# Fitting a minibinder to a YjcQ family protein

We begin on the surface of the target, a YjcQ family protein from *Faecalibaculum rodentium*. The patch our binder covers runs from a helical face of charged, polar and aromatic side chains, across a strand, to a hydrophobic loop.

Here is the target: MSKTDLHVIVYKLLRYVYEFNRHGILPDLMNAHDLVPVPERYFNQAVRELSYGGFVRWTFLPCMEITLKGDEFLTENRQMQKARDFLGIEFEARLSGLFIQ

And here is the starting minibinder, 66 residues long: NRPPTEEEYEERGERQARELYEQVRAAGFGGLSEEEAIERLAVFLRVFISDPEAADEAARRIVAEA

Co-folded model of the target and the binder:
């Protein structure tokens, strides 16, 4: 598993959407790409998977809100669990730090 | 169980963009100009349409057809 693995990119995106949403914020596509700075082709493919899979819903500002299906996928899916383990404590610390400053 | 084709992603993206635009129209743009609406639709559509110029044209078409 690598930083450009599609499952890793999908996990990071969905996890950021979840964390922003639980803080009352709907991240837009530009903010999401800044948080997950991978080549546009990989980023777009991950966003397509979130949308097609029903893991997020959209508002017009192209902002994302996690669905119940997305929450279940993030928590229960085996590939999401592997991506979480691959990213490890460093990613978890980054997430914890986002809403302090 | 197979990834959508490029054509399927494009079709879904355009349908979603029309729905998003209709939501904004129904709510009364909220201070957005037509140009701002087109730009935001284009940002969204570039995710689903591989050619950025085609995505921009689709955004303009959706607003013009509304």
């Amino acid at each position: 598993m690598s930083k450009t693995d599609l499952h890793v990119i999908v996990y990071k995106l969905l996890r950021y959407v979840y964390e922003f949403n639980r803080h009352g914020i709907l991240p837009d596509l530009m903010n999401a790409h800044d948080l997950v700075p991978v080549p546009e082709r990989y980023f777009n493919q991950a966003v397509r998977e979130l949308s097609y899979g029903g893991f997020v819903r959209w508002t017009f500002l192209p902002c994302m809100e996690i669905t119940l299906k997305g929450d279940e996928f993030l928590t229960e899916n085996r590939q999401m669990q592997k991506a979480r383990d691959f990213l490890g404590i460093e990613f978890e610390a980054r997430l914890s730090g986002l809403f302090i400053q | 169980n197979r990834p959508p084709t490029e054509e399927e992603y494009e079709e879904r993206g355009e349908r979603q963009a029309r729905e998003l635009y209709e939501q904004v129209r129904a709510a009364g743009f909220g201070g957005l100009s037509e140009e701002e609406a087109i730009e935001r639709l284009a940002v969204f559509l570039r995710v689903f349409i591989s050619d950025p110029e085609a995505a921009d044209e689709a955004a303009r078409r959706i607003v013009a057809e509304a």

None of these binders has been made or tested, so every structure and outcome is a prediction.

The binder's first helix reaches from target R48 and Y52 to W58 and T59. Its second helix meets target L29, the helical face and the loop residues L61 and P62. Mutations are always in the binder, and we compare each mutant with the running best, initially the starting design.

## The second helix and its surroundings

F29→L + L41→F leaves predicted affinity about the same, and neither is kept. Both positions previously lacked steady contacts. Now binder L29 grazes target L61 and binder F41 rests on target P62, so added contact alone guarantees nothing.

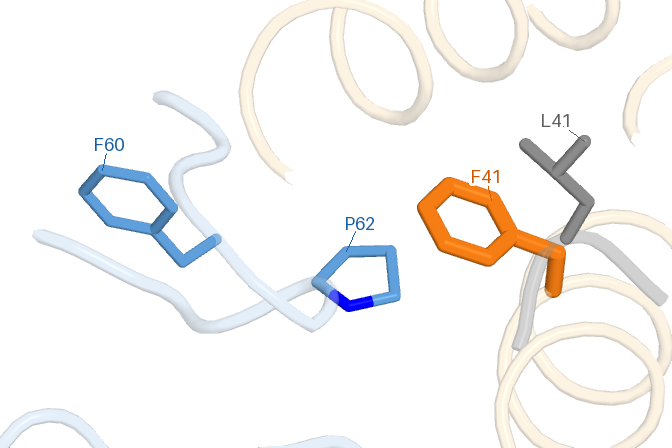
L41→F near target F60 and P62, with the old side chain gray, the new one orange and target residues blue. Here and below, any dashes link polar atoms that lie close in one sampled model; some don't hold up in repeat predictions, and the text doesn't count them.

F44→Y + F48→H is strongly disfavored by the calculation, which cannot place the binder reliably. Originally, binder F44 covers target W58 and P62, while binder F48 lies against target R48 and S51. More polar rings may be harder to bury here, though we cannot separate their effects.

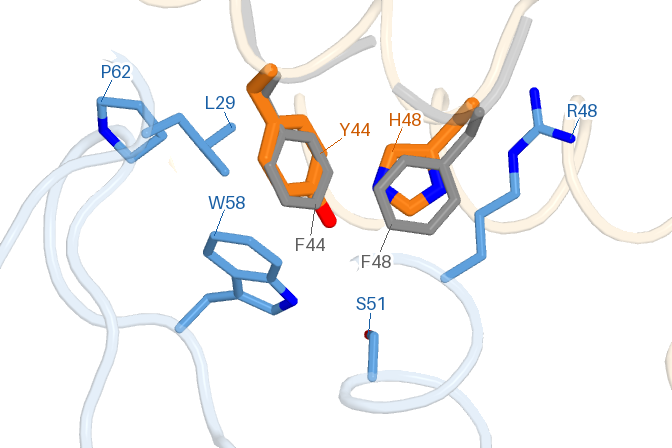
F44→Y + F48→H among target L29, R48, S51, W58 and P62.

With R40→F, the modelled interaction gets weaker. The ring keeps arginine's contact with target L61 and adds P62, but a positive charge is gone, and binder Q16 leaves target W58.

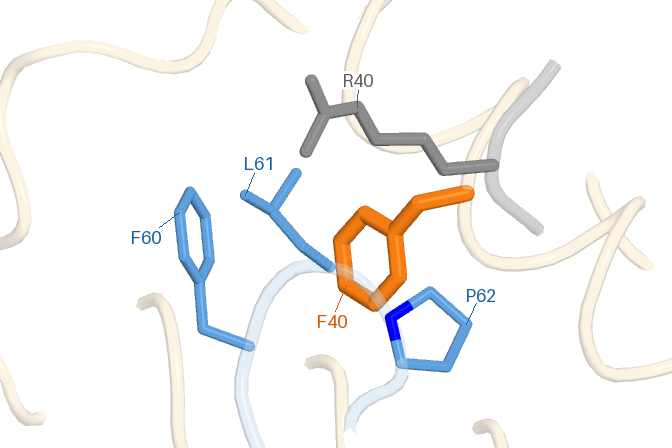
R40→F beside target F60, L61 and P62.

R40→P is predicted to bind worse. Proline still meets target L61, while binder Q16 trades target W58 for a hydrogen bond to S51. Both replacements remove the charge, a possible common cause, and proline may also strain the helix.

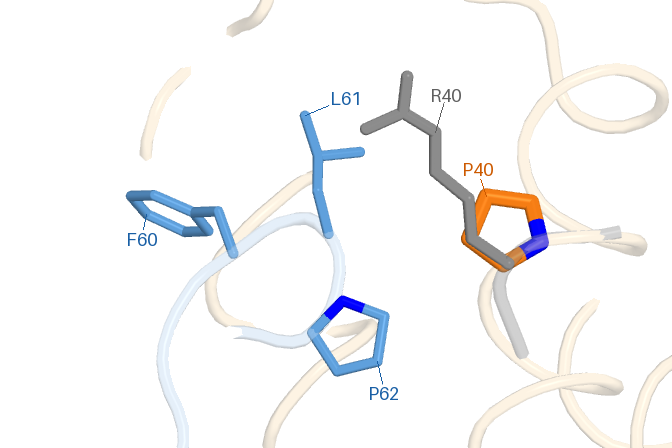
R40→P beside target F60, L61 and P62.

For R40→Y + V47→P, predicted affinity is far lower, with no dependable binding arrangement. Binder V47 normally nestles among target L29, N44 and V47 and makes a backbone hydrogen bond with target R48. Proline could distort this, although losing the arginine may contribute.

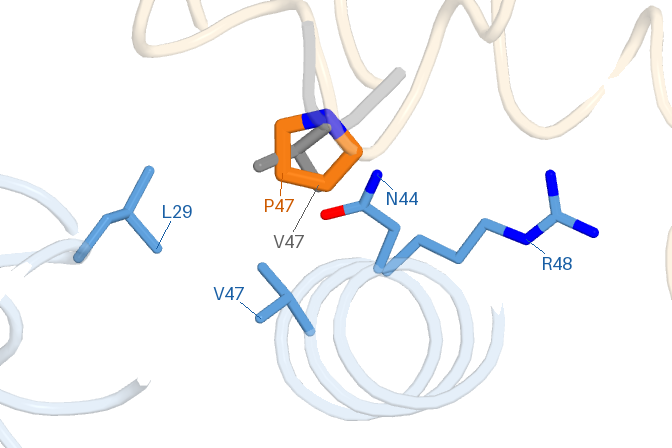
V47→P among target L29, N44, V47 and R48.

## The first helix and the binder's loop

Y9→H + Q16→I + L32→W is disfavored by the calculation. Binder Y9 hydrogen-bonds to target Q45 and E49 and leans on R48 and Y52; histidine only brushes Y52. Binder E6 also loses its salt bridge to target R48. These losses may outweigh the new contact between binder W32 and target L61, while binder I16 stays on target W58.

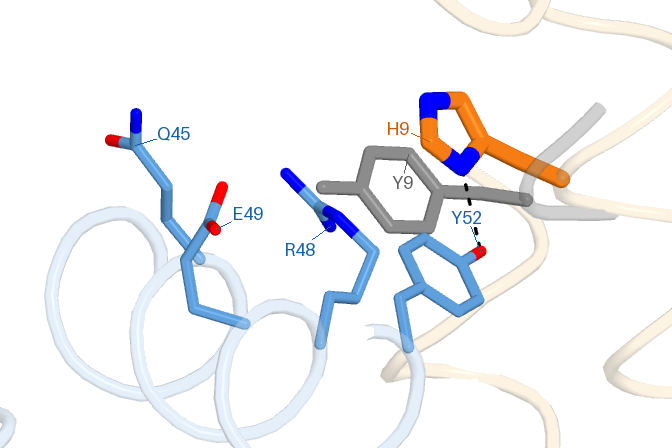
Y9→H facing target Q45, R48, E49 and Y52.

Q16→I + L41→F + A55→Q is predicted to bind better and becomes the running best. Isoleucine offers target W58 a nonpolar partner in place of glutamine, and binder F41 newly reaches target P62. Binder position 55 makes no steady contact before or after. Binder L20, L32 and F44 also gain contacts with target P62, L61 and L29, respectively. A closer hydrophobic fit is a plausible explanation, but no single mutation can take the credit.

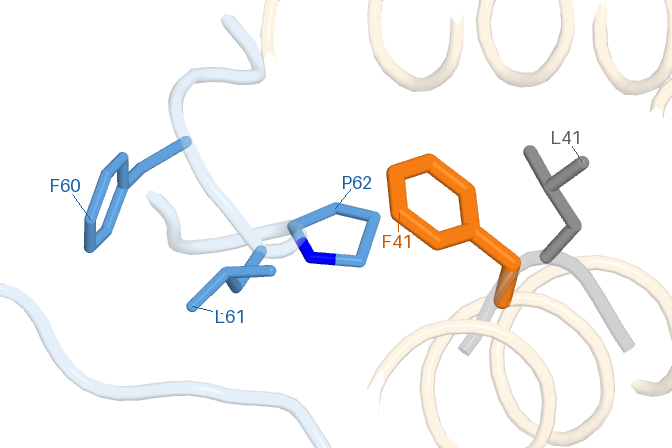
L41→F beside target F60, L61 and P62.

With L32→P, the modelled interaction gets much weaker. Both side chains meet target L61, so the contacts offer no explanation. Perhaps proline restricts the binder's loop to an unsuitable shape.

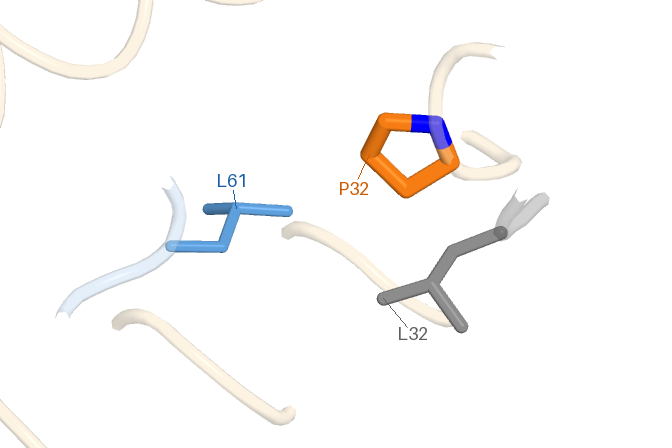
L32→P next to target L61.

F29→L, now on its own, lowers predicted affinity sharply. Either residue only skims target L61, so the ring may matter for the binder's own fold. Its earlier pairing with L41→F could have masked a cost, though the background differed.

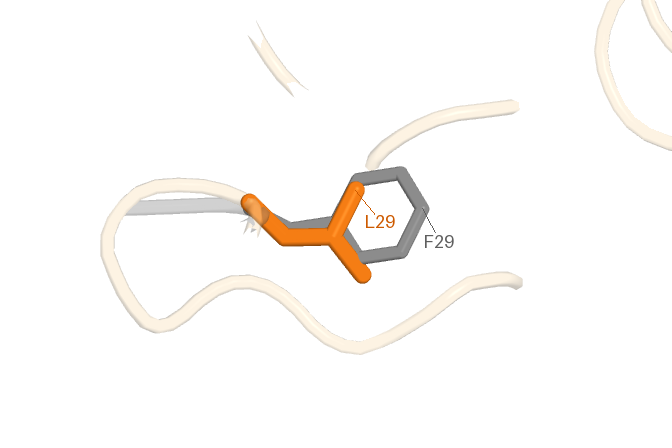
F29→L, with no target residue close enough to draw.

## Across both binding helices

E8→W + Y9→R + V47→H is predicted to bind far worse, and its placement is uncertain. Binder E8 scarcely reaches target Y52, but binder Y9 engages target R48, E49 and Y52, and binder V47 has partly hydrophobic surroundings. Losing the tyrosine ring or burying a polar histidine could each be costly.

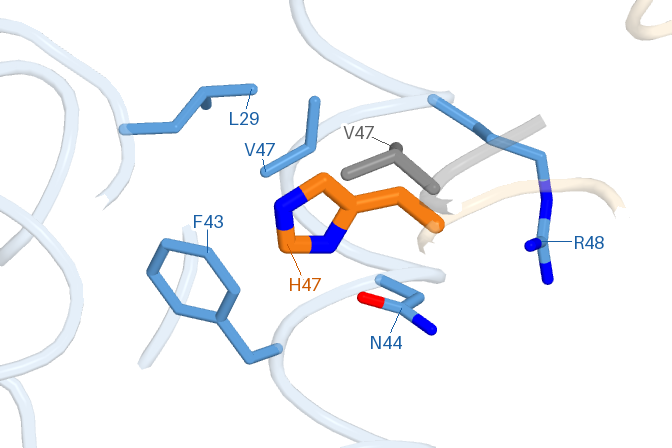
V47→H among target L29, F43, N44, V47 and R48.

R40→K makes little difference to predicted affinity, so arginine stays. Where arginine rests against target L61, lysine lightly touches target D28, L61 and P62. Set beside phenylalanine and proline, this suggests that a flexible, positive side chain suits the neighborhood of acidic D28.

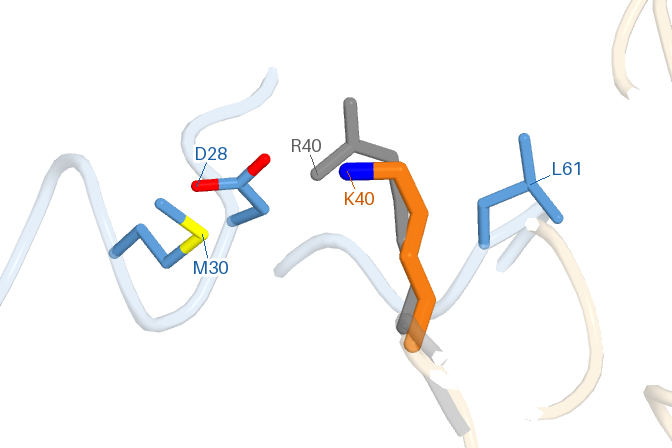
R40→K near target D28, M30 and L61.

The calculation heavily disfavors L20→Q + R40→L + V43→Y and finds no trustworthy complex. Binder L20, which covers target W58, T59 and P62, turns polar. Binder position 40 loses its charge, and a bulky ring replaces a valine that grazes target L29. Any of these could contribute.

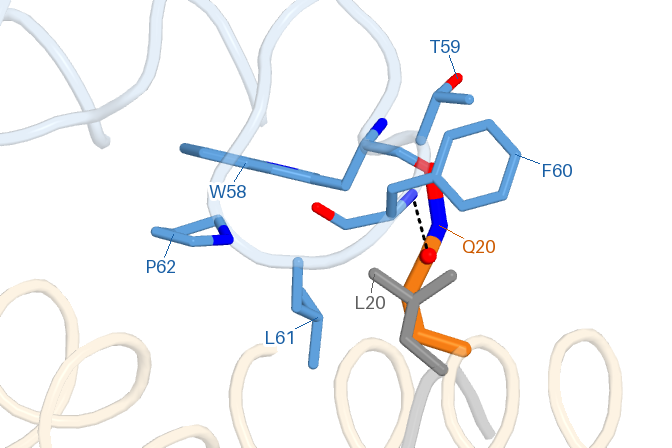
L20→Q facing target W58, T59, F60, L61 and P62.

With I38→R + V43→R, the modelled interaction gets stronger, and both are carried forward. Binder R43 extends farther than valine, lying along target L29 and E40 and hydrogen-bonding to N44. Binder R46 also regains a backbone hydrogen bond with target N44. Arginine's long stem and charged tip seem suited to this mixed surface. Binder position 38 has no steady contact either way, but an indirect contribution remains possible.

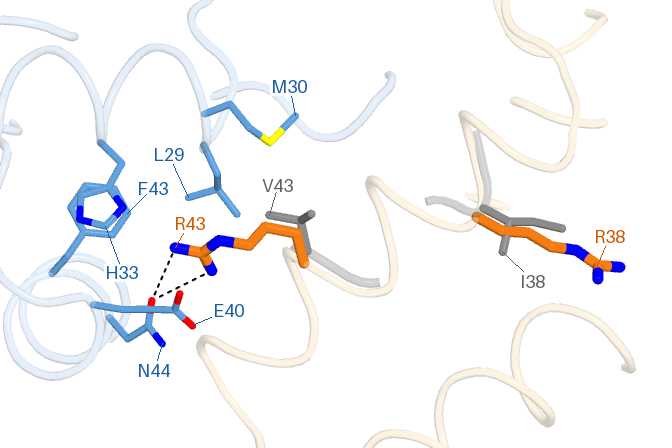
I38→R + V43→R, with target L29, H33, E40 and N44 among the residues shown.

L32→M leaves the modelled interaction essentially unchanged, and leucine is retained. Methionine meets target L61 just as leucine does, suggesting that either hydrophobic chain serves.

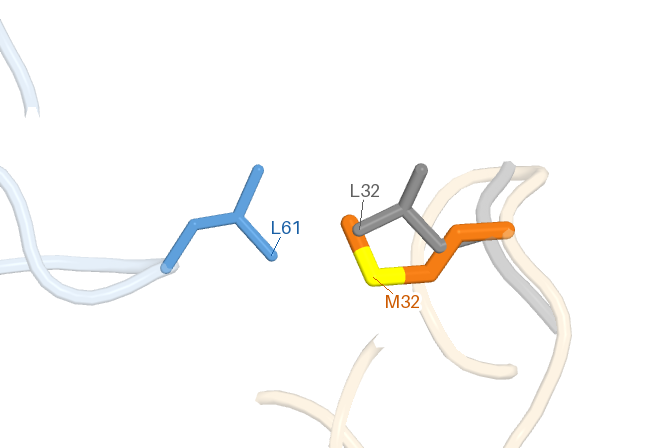
L32→M next to target L61.

For E8→L + Y9→S + F29→I, predicted affinity is much lower. Serine hydrogen-bonds to target Y52 but gives up tyrosine's contacts with target R48 and E49. Binder positions 8 and 29 lose their faint contacts, and the salt bridge from binder E6 disappears. The loss of either aromatic ring may matter more than the new hydrogen bonds.

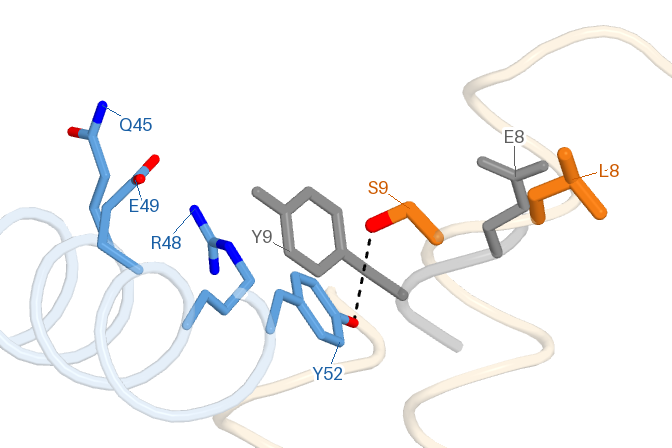
E8→L + Y9→S near target Q45, R48, E49 and Y52.

E6→R + R40→D + F44→H is strongly disfavored by the calculation, leaving the binding geometry unresolved. In the running best, binder E6 and R40 form salt bridges with target R48 and D28, respectively. Reversing those charges probably brings repulsion, while histidine puts polarity against target L29, W58 and P62.

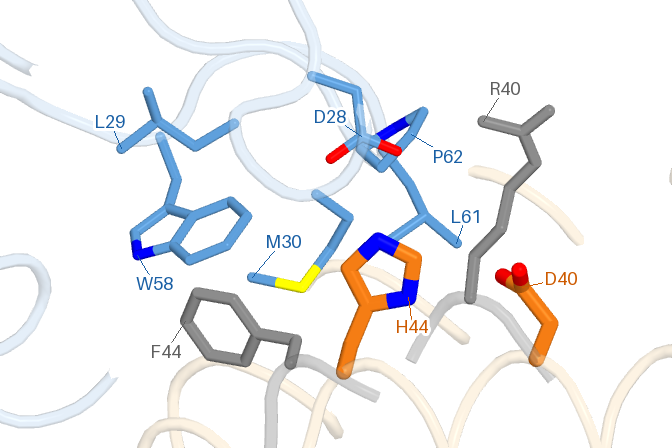
R40→D + F44→H near target D28, L29, W58, L61 and P62.

## Around target W58 and Y52

L20→M is predicted to bind much worse. Methionine keeps leucine's contacts with target W58 and P62 but loses T59. That small change hardly explains so large a penalty; leucine's branched shape may fit in a way that a flexible, unbranched chain cannot.

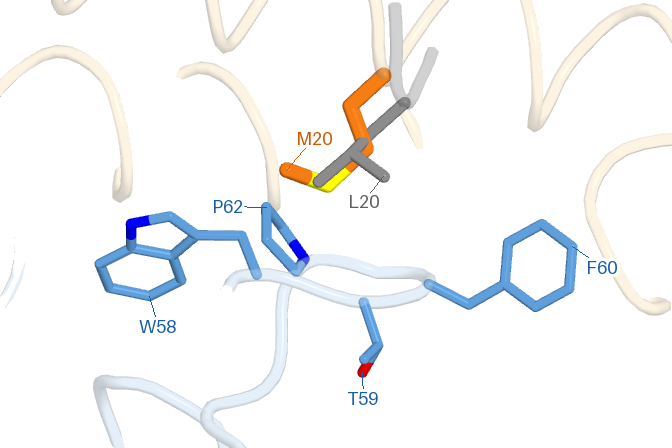
L20→M facing target W58, T59, F60 and P62.

With E6→Q + L20→Y, the modelled interaction gets far weaker. Neutral glutamine loses the salt bridge to target R48. Tyrosine meets target F60 and P62 but abandons W58 and T59, and binder I16 shifts from target W58 to Y52. The first helix may be displaced, through either mutation or both.

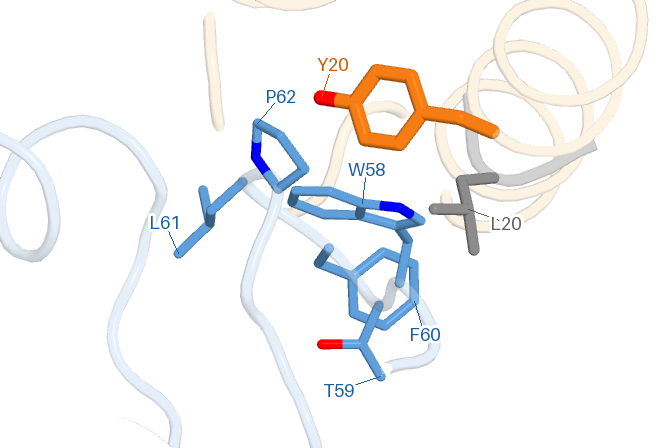
L20→Y facing target W58, T59, F60, L61 and P62.

R12→F raises predicted affinity and joins the running best. Arginine lies against target Y52, while phenylalanine covers both Y52 and S51, plausibly because a flat ring complements the tyrosine. Elsewhere, binder R40 gains a hydrogen bond to the backbone of target L61, while binder F41 and V47 lose contact with target L61 and N44, respectively. Here the benefit belongs to one mutation.

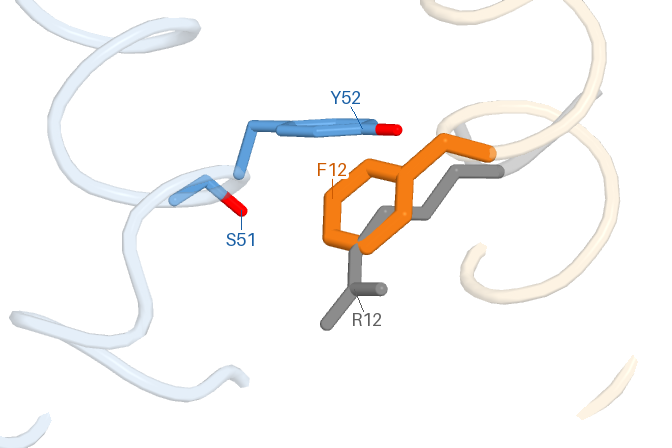
R12→F beside target S51 and Y52.

## The whole interface

The best design overall carries R12→F + Q16→I + I38→R + L41→F + V43→R + A55→Q. It is predicted to bind far better than the start, with a confidently modelled interface.

Its sequence is: NRPPTEEEYEEFGERIARELYEQVRAAGFGGLSEEEARERFARFLRVFISDPEAQDEAARRIVAEA

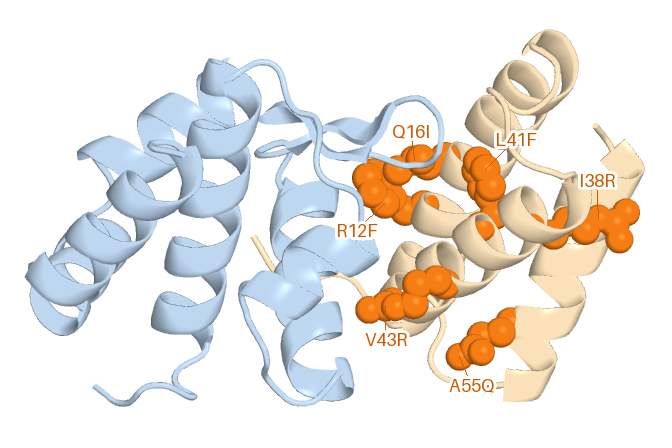
The final complex, with the target pale blue, the binder pale orange and side chains that differ from the start as orange spheres.

So what does this target want? The predictions favor aromatic rings at binder positions 9 and 12 against target Y52, and leucine at binder position 20 against the strand. Binder I16, V24, F41 and F44, with leucine or methionine at 32, complete the hydrophobic cover from target W58 to P62. Nonpolar binder V47 and F48 sit on the helical face.

Around these, the favored design pairs charges: binder E6 with target R48, binder R40 with target D28, and binder R43 and R46 near target E40. Lysine also serves at binder position 40. Several of these preferences rest on combined mutations and are less certain individually.

On the binder, the predictions argue against proline at 32 or 40, losing the positive charge at 40, and even conservative swaps such as L20→M or F29→L. They also disfavor combinations that reverse the salt-bridge charges or put polar groups into the hydrophobic center.